# Tuning a minibinder against transmembrane protein 254

The target was transmembrane protein 254 from Filarioidea, the filarial worms, and the sequence used may be just one domain of it. The binding site combined a loop near the start of the chain with neighbouring helical surfaces rich in hydrophobic side chains.

Target sequence: MNDFFKSPHLMWWILVPVALLINFMTWYDAHWFGQFGVSGKFLELLGVRFPSFFIATNLFALIAHLGESMYSLKLCNLLRISRNNTLKWMLQTFILGYPSLRILLSRNVMSRHR

Starting minibinder, 84 residues: SEPELKALKKERDELFAKMGVKFRQMEGYIAIILAAVDAGPSPENNRKIDAAAQSFLDTLAQFGKLFARFDAVMTMIQDIKEAQ

Backbone model:
Amino acid sequence: MNDFFKSPHLMWWILVPVALLINFMTWYDAHWFGQFGVSGKFLELLGVRFPSFFIATNLFALIAHLGESMYSLKLCNLLRISRNNTLKWMLQTFILGYPSLRILLSRNVMSRHR
Amino acid sequence: SEPELKALKKERDELFAKMGVKFRQMEGYIAIILAAVDAGPSPENNRKIDAAAQSFLDTLAQFGKLFARFDAVMTMIQDIKEAQ
Repeated sequence: MNDFFKSPHLMWWILVPVALLINFMTWYDAHWFGQFGVSGKFLELLGVRFPSFFIATNLFALIAHLGESMYSLKLCNLLRISRNNTLKWMLQTFILGYPSLRILLSRNVMSRHR
Repeated sequence: SEPELKALKKERDELFAKMGVKFRQMEGYIAIILAAVDAGPSPENNRKIDAAAQSFLDTLAQFGKLFARFDAVMTMIQDIKEAQ
């Protein structure tokens, strides 16, 4: 029985969504950050001066997370993970990206080194 | 083991404190950059921006190394707890 599902530590569940939201908001409404001290004023400056950077990084993040989620499907099939847990892996990897995918990658490496 | 877990938790807390110090240092460099931008273009203000930006990047690299170890320690703590 090779079926499993595991989450990365809780920090990643906070860090990734917050980072993505900040990156999106810096493009969408950079001026909102101007009220949050030195770091917020810096984000405001960056978002106002370099909106194309934040567009590009938002698109890169979306494409990377989609690609990692699709790759997790491939790894789940290789590791003979159940259909229910495969869906959990795809969703978790879409939300978290690499911190989720690396768990599957490490299990695959260990199984090939038997 | 309980001693190994206690040592890892101590390292976790120490790393978190060190990351906080680096974060506050980076905020200080940002404050210098913002003040120099507000003061307007001049050779002196441009030198302040360049120096603070270099210090910021050096501190960010140090923060990144601390974070990589912090992530590893957090993962080891999780693995030990799940094995118990």

Nothing was tested at the bench: all structures and effects on binding described here were computed by a model.

The starting binder met the target with two helices. On helix 1, Glu27 hydrogen-bonded to target Ser39, Ile30 lay against target Val38 and Phe42, and Leu34 also touched Phe42. On helix 2, Phe67 nestled against target Met11, Trp12 and Leu15, with Phe70 joining it on Met11. Further along, binder Asp71, Met74 and Gln78 gathered around target His9, while Asp79 and Glu82 formed salt bridges with target Lys6.

A script chose the substitutions. Each step was made on the best design so far, the incumbent, and compared with it.

## Step 1: Gln78Ser

Consider Gln78Ser, which was predicted to worsen binding sharply. On binder helix 2, Gln78 had rested against target His9 and hydrogen-bonded to the backbone of Ser7 and His9. Serine kept no lasting contact. It can form hydrogen bonds too, but it was probably too short to reach the loop. Gln78 stayed.

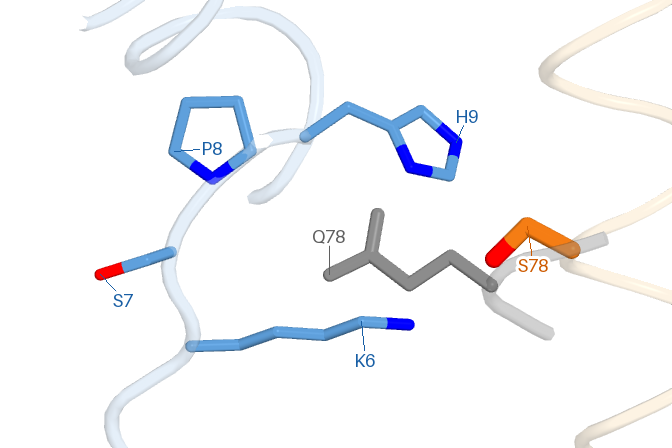
Gln78Ser beside target Lys6, Ser7, Pro8 and His9, with the old side chain in gray, the new one in orange and target residues in blue. Here and below, any dashes link polar atoms that lie close in one sampled model; a bond that most other predictions lack is treated as absent in the text.

## Step 2: Asp71Met

For this binder, Asp71Met severely hindered predicted binding. Asp71, on helix 2, had hydrogen-bonded to target His9 and Trp12, leaned on Trp12 and formed a salt bridge with Arg102. With methionine, the model could not place the binder reliably, so there were no new contacts to interpret. A neutral, greasy side chain presumably could not do the carboxylate's job of linking those polar groups. The substitution was dropped.

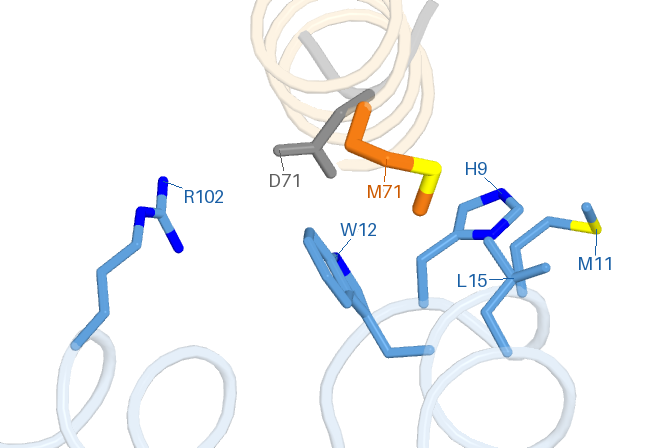
Asp71Met among target His9, Met11, Trp12, Leu15 and Arg102.

## Step 3: Asp79Glu

Modelled engagement of the target by the Asp79Glu variant waned. This helix 2 position lost its salt bridge with target Lys6, and a new contact between binder Leu34 and target Lys41 did not make up the difference. Glutamate has the same charge as aspartate but is one methylene longer, which suggests that the placement of the charge mattered. The incumbent kept Asp79.

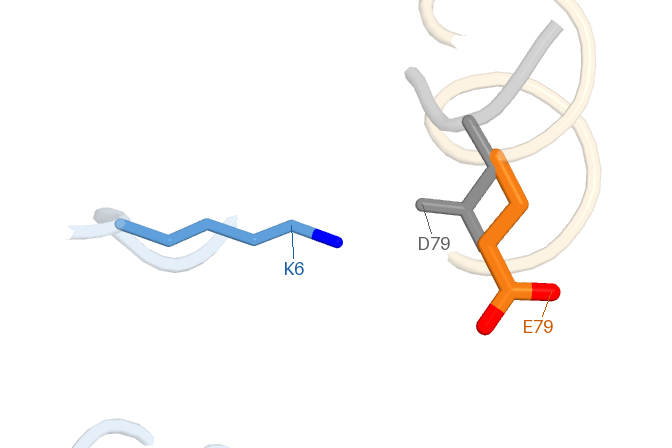
Asp79Glu next to target Lys6.

## Step 4: Gln54Lys and Thr59Ala

After Gln54Lys and Thr59Ala, the binder was expected to hold the target more tightly than the incumbent did. Neither helix 2 position made a stable target contact before or after, so the contacts do not explain the gain. Alanine generally suits a helix better than threonine, but neither substitution was tried alone and neither can take the credit. Both were carried forward.

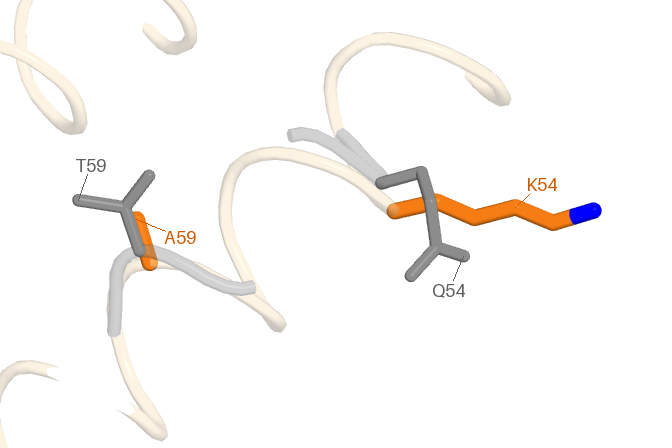
Gln54Lys and Thr59Ala, with no target residue near enough to be drawn.

## Step 5: Ile33Val

On this prediction, Ile33Val would make binding much weaker. Ile33, on helix 1, had no consistent contact with the target, whereas valine touched target Phe42 and Leu45 as the binder shifted position. Binder Leu34 picked up target Val38, binder Ile49 met target Leu45, and binder Asp50 formed a salt bridge with target Arg49.

In exchange, binder Glu27 lost its hydrogen bond to target Ser39, Ile30 left target Val38, and Phe67 left target Met11. The new arrangement was apparently a poor trade, despite its added contacts. Ile33 was retained.

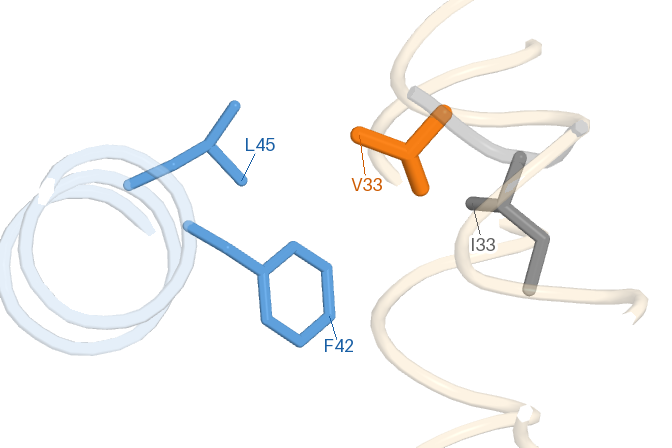
Ile33Val with target Phe42 and Leu45.

## Step 6: Phe70Trp and Gln78Asp

Per the model, Phe70Trp with Gln78Asp probably impaired recognition of the target. On helix 2, tryptophan still lay against target Met11, but Asp78 only grazed target His9 and lacked glutamine's hydrogen bonds to the loop backbone. Nearby, binder Asp71 lost its hydrogen bond to His9 and its packing against target Trp12, and binder Asp79 parted from target Lys6.

As in step 1, a shorter residue at position 78 may have failed to reach the loop, although the bulkier tryptophan could also have contributed. Neither substitution was kept.

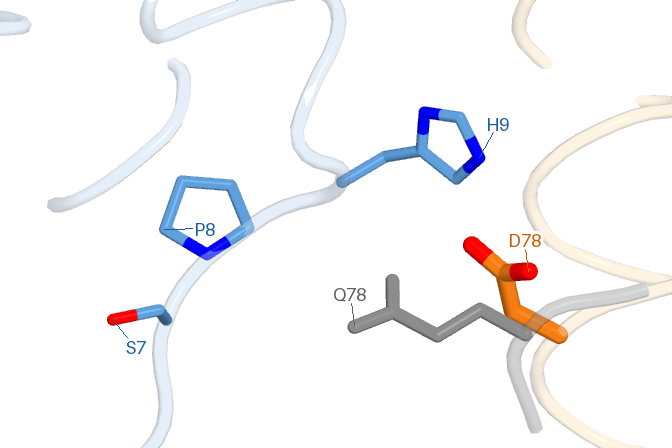
Gln78Asp alongside target Ser7, Pro8 and His9.

## Step 7: Glu27Tyr

Consider Glu27Tyr, which greatly worsened computed binding. Glu27 had linked helix 1 to target Ser39 through a hydrogen bond, and the tyrosine variant gave no trustworthy arrangement of the complex. A flexible carboxylate is a good partner for a serine hydroxyl, and a large, rigid ring may have been unable to reproduce that geometry. The incumbent stood.

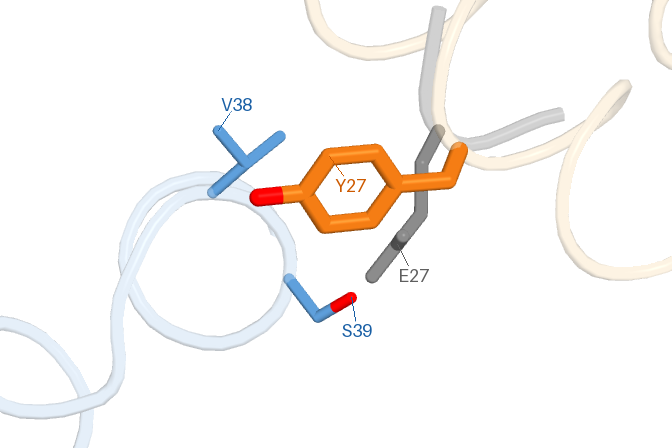
Glu27Tyr near target Val38 and Ser39.

## Step 8: Leu34Glu

For this binder, Leu34Glu was predicted to hinder binding badly. Leucine, on helix 1, had packed against target Phe42. Glutamate instead lay along target Lys41 and hydrogen-bonded to the backbone of Phe42. That bond probably could not repay the loss of hydrophobic packing and the cost of stripping water from a charged group. Leu34 stayed.

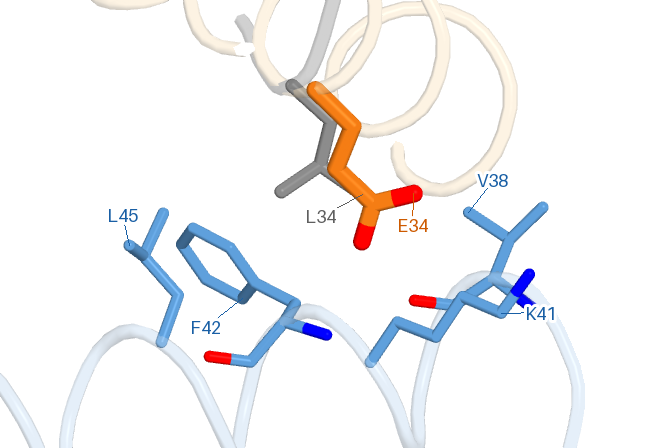
Leu34Glu amid target Val38, Lys41, Phe42 and Leu45.

## Step 9: Phe67Met and Glu82Leu

With Phe67Met and Glu82Leu, both on helix 2, predicted engagement of the target weakened. Phe67 had spanned target Met11, Trp12 and Leu15, but methionine reached only Met11. Leucine at position 82 gave up the salt bridge with target Lys6, and binder Gln78 lost its hydrogen bond to the backbone of target His9. Hydrophobic and polar contacts disappeared together, so their costs could not be separated. The pair was discarded.

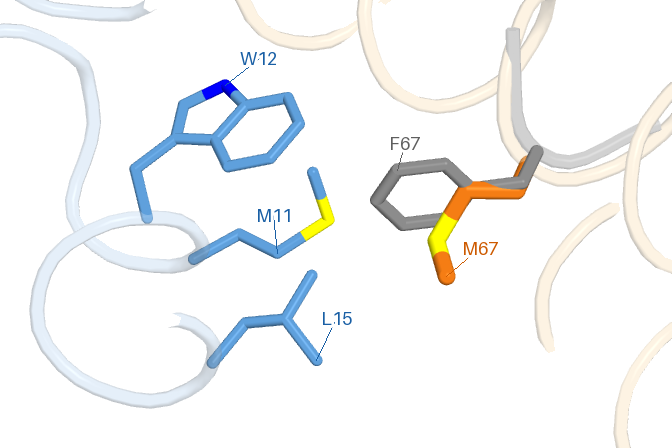
Phe67Met facing target Met11, Trp12 and Leu15.

## Step 10: Phe70Leu

After Phe70Leu, the modelled binder held the target more tightly than the incumbent did. Leucine preserved this helix 2 position's contact with target Met11, and binder Met74, a turn further along, now reached Met11 too. A smaller hydrophobic side chain may have let that target residue settle between the two. This variant became the incumbent.

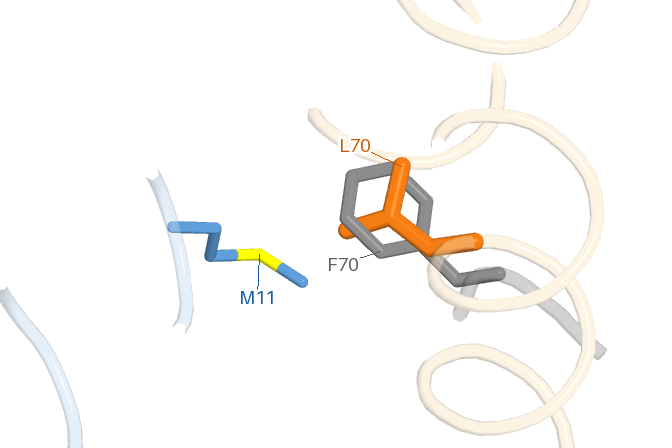
Phe70Leu beside target Met11.

## Step 11: Ala72Lys

On this prediction, Ala72Lys would make binding essentially no different. Neither residue made a persistent target contact, despite sitting next to binder Asp71 on helix 2. Consecutive side chains in a helix point about 100 degrees apart, so the added charge probably faced away from the interface. Ala72 remained.

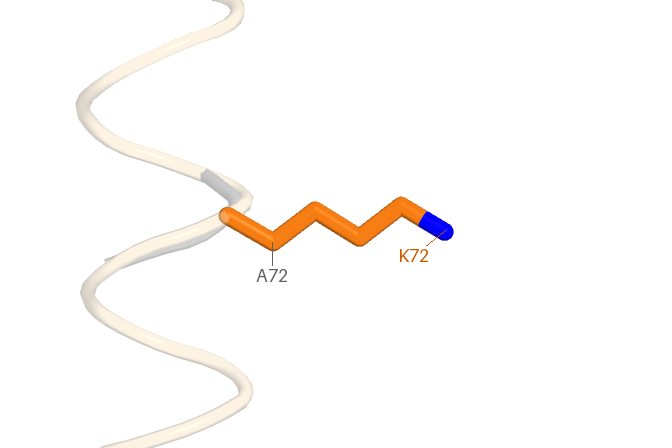
Ala72Lys, with no target residue close enough to show.

## Step 12: Phe16Leu

Per the model, Phe16Leu probably left recognition of the target intact. Phe16, on helix 1, had only brushed target Met11, and leucine made no lasting contact. Such a glancing touch seems to have contributed little. The incumbent kept Phe16.

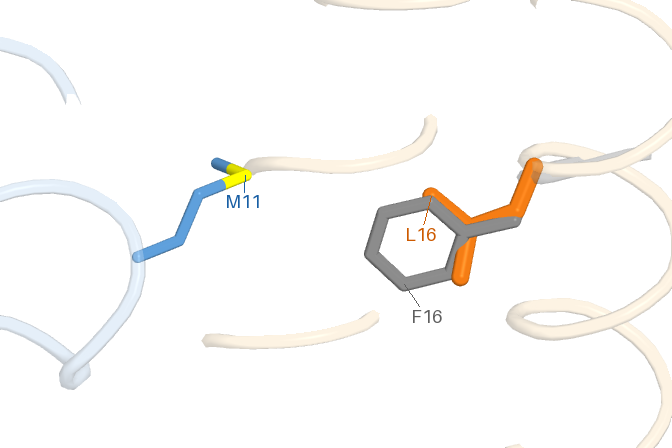
Phe16Leu shown with target Met11.

## Step 13: Ile30Ala

Consider Ile30Ala, which improved predicted binding. On helix 1, alanine gave up isoleucine's contact with target Val38 but still touched Phe42. Binder Ile33 and Phe56 now also closed around Phe42, and binder Val37 met target Leu45. Trimming the side chain plausibly let the surfaces fit more closely, bringing hydrophobic residues already in the binder into play. Ala30 was carried forward.

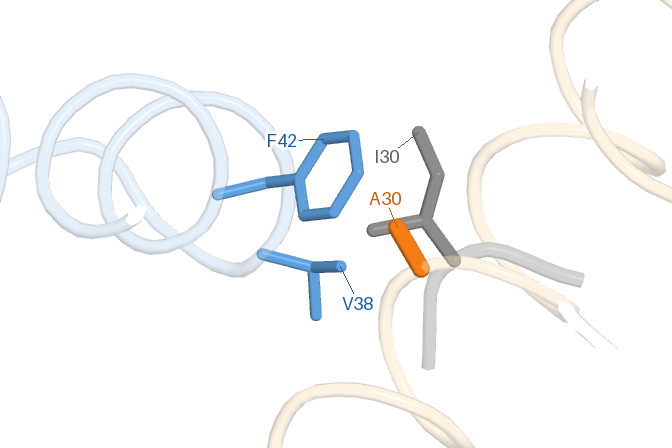
Ile30Ala opposite target Val38 and Phe42.

## Step 14: Phe56Glu

For this binder, Phe56Glu was roughly neutral for computed binding. Glutamate lay against target Phe42, as the helix 2 phenylalanine had. Its methylene groups may have supplied the contact while its charge stayed in water, which would help explain why glutamate was tolerated here but not at binder position 34. Phe56 was retained.

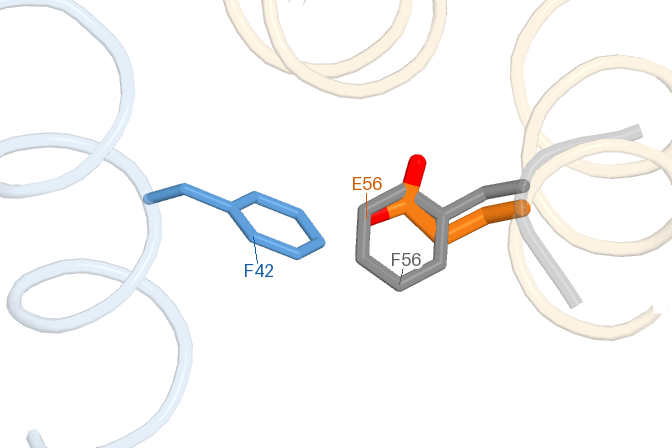
Phe56Glu next to target Phe42.

## Step 15: Ala31Trp

Predicted engagement of the target by the Ala31Trp variant declined. Alanine, on helix 1, had scarcely reached target Val38, whereas tryptophan packed against it. The fuller contact does not explain the loss, though the bulky ring might have interfered with the close fit of this helix. Ala31 stayed.

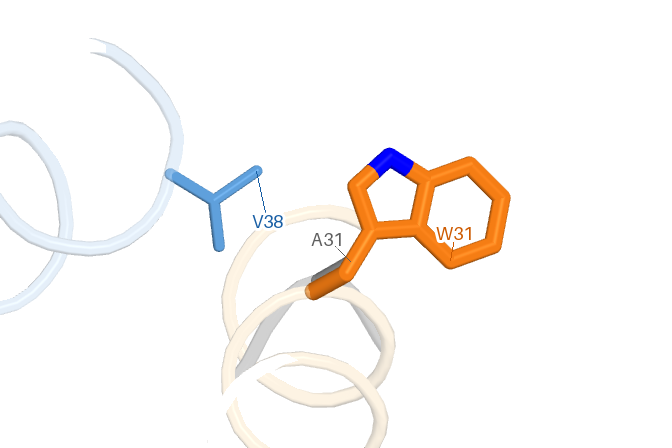
Ala31Trp beside target Val38.

## Step 16: Phe56Met

After Phe56Met, the binder was expected to hold the target about as tightly as the incumbent did. Methionine maintained the contact from helix 2 to target Phe42. With aromatic, acidic and flexible nonpolar residues all faring alike, this looked like a peripheral contact with little chemical preference. The incumbent was unchanged.

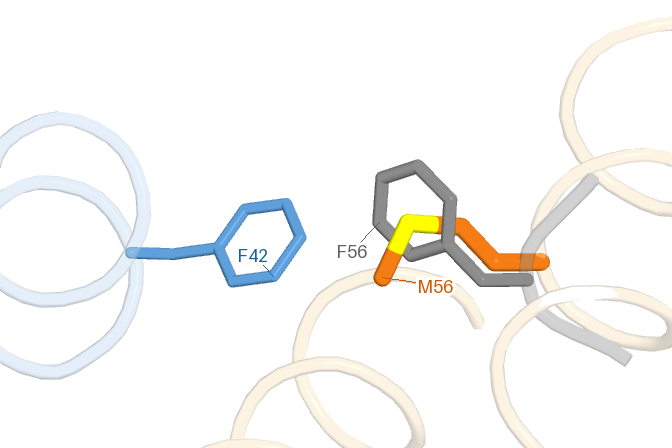
Phe56Met with target Phe42.

## Step 17: Phe67Thr

On this prediction, Phe67Thr would make binding weaker. Threonine kept none of the contacts that the helix 2 phenylalanine had made with target Met11, Trp12 and Leu15. It was probably too small and polar to cover that hydrophobic patch. Unlike step 9, this step isolated position 67, strengthening the case for a broad nonpolar side chain there. Phe67 was kept.

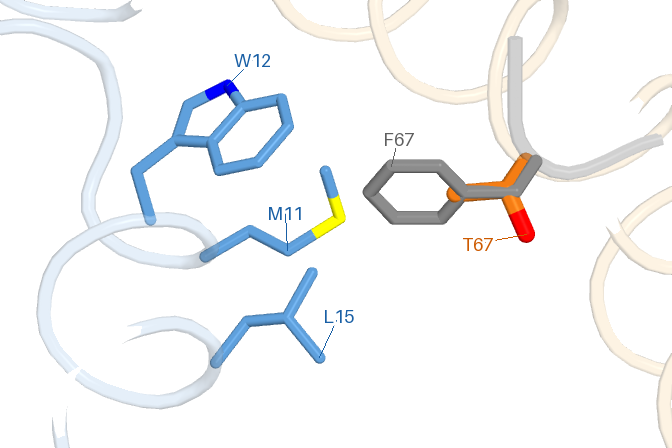
Phe67Thr across from target Met11, Trp12 and Leu15.

## The resulting design

The best design was the incumbent from step 13, carrying Ile30Ala, Gln54Lys, Thr59Ala and Phe70Leu. It was predicted to bind far better than the starting design, and its interface was modelled with confidence.

Final sequence: SEPELKALKKERDELFAKMGVKFRQMEGYAAIILAAVDAGPSPENNRKIDAAAKSFLDALAQFGKLFARLDAVMTMIQDIKEAQ

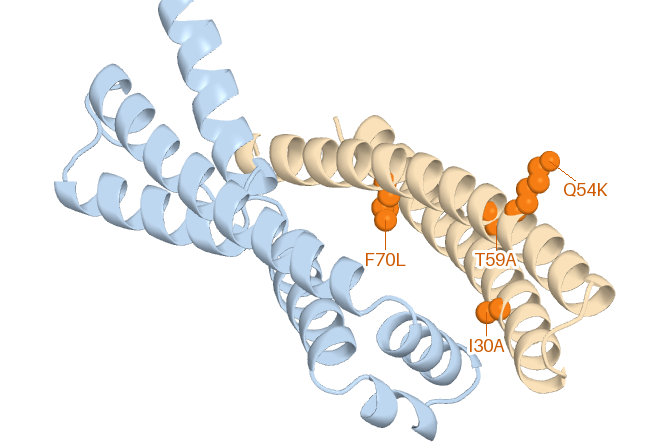
The whole final complex, with the target in pale blue, the binder in pale orange and side chains that differ from the start as orange spheres.

## What this target wants from a binder

Around the target's loop, the predictions favored polar side chains with the right reach. Binder Asp71 linked target His9, Trp12 and Arg102, while Gln78 reached the backbone of target Ser7 and His9. Binder Asp79 and Glu82 paired with target Lys6, although Glu82 was never changed alone. Methionine at 71, serine at 78 and even glutamate at 79 were disfavored.

Over target Met11, Trp12 and Leu15, the predictions favored a broad aromatic residue at binder position 67, supported on Met11 by Leu70 and Met74. At position 70, leucine did better than phenylalanine.

Around target Phe42 and Leu45, they favored a small Ala30 with hydrophobic Ile33, Leu34 and Val37 on the binder, and Glu27 nearby to bond with target Ser39. The changes to avoid were a large ring at 27 or 31, a shortening to valine at 33 and a negative charge at 34.

Binder positions 16, 56 and 72 tolerated the substitutions tried, and Lys54 with Ala59 was favored as a pair for reasons the contacts did not reveal. Overall, the predictions favored preserving the polar contacts and selectively trimming hydrophobic side chains where that let their neighbours reach the target without unseating the binder.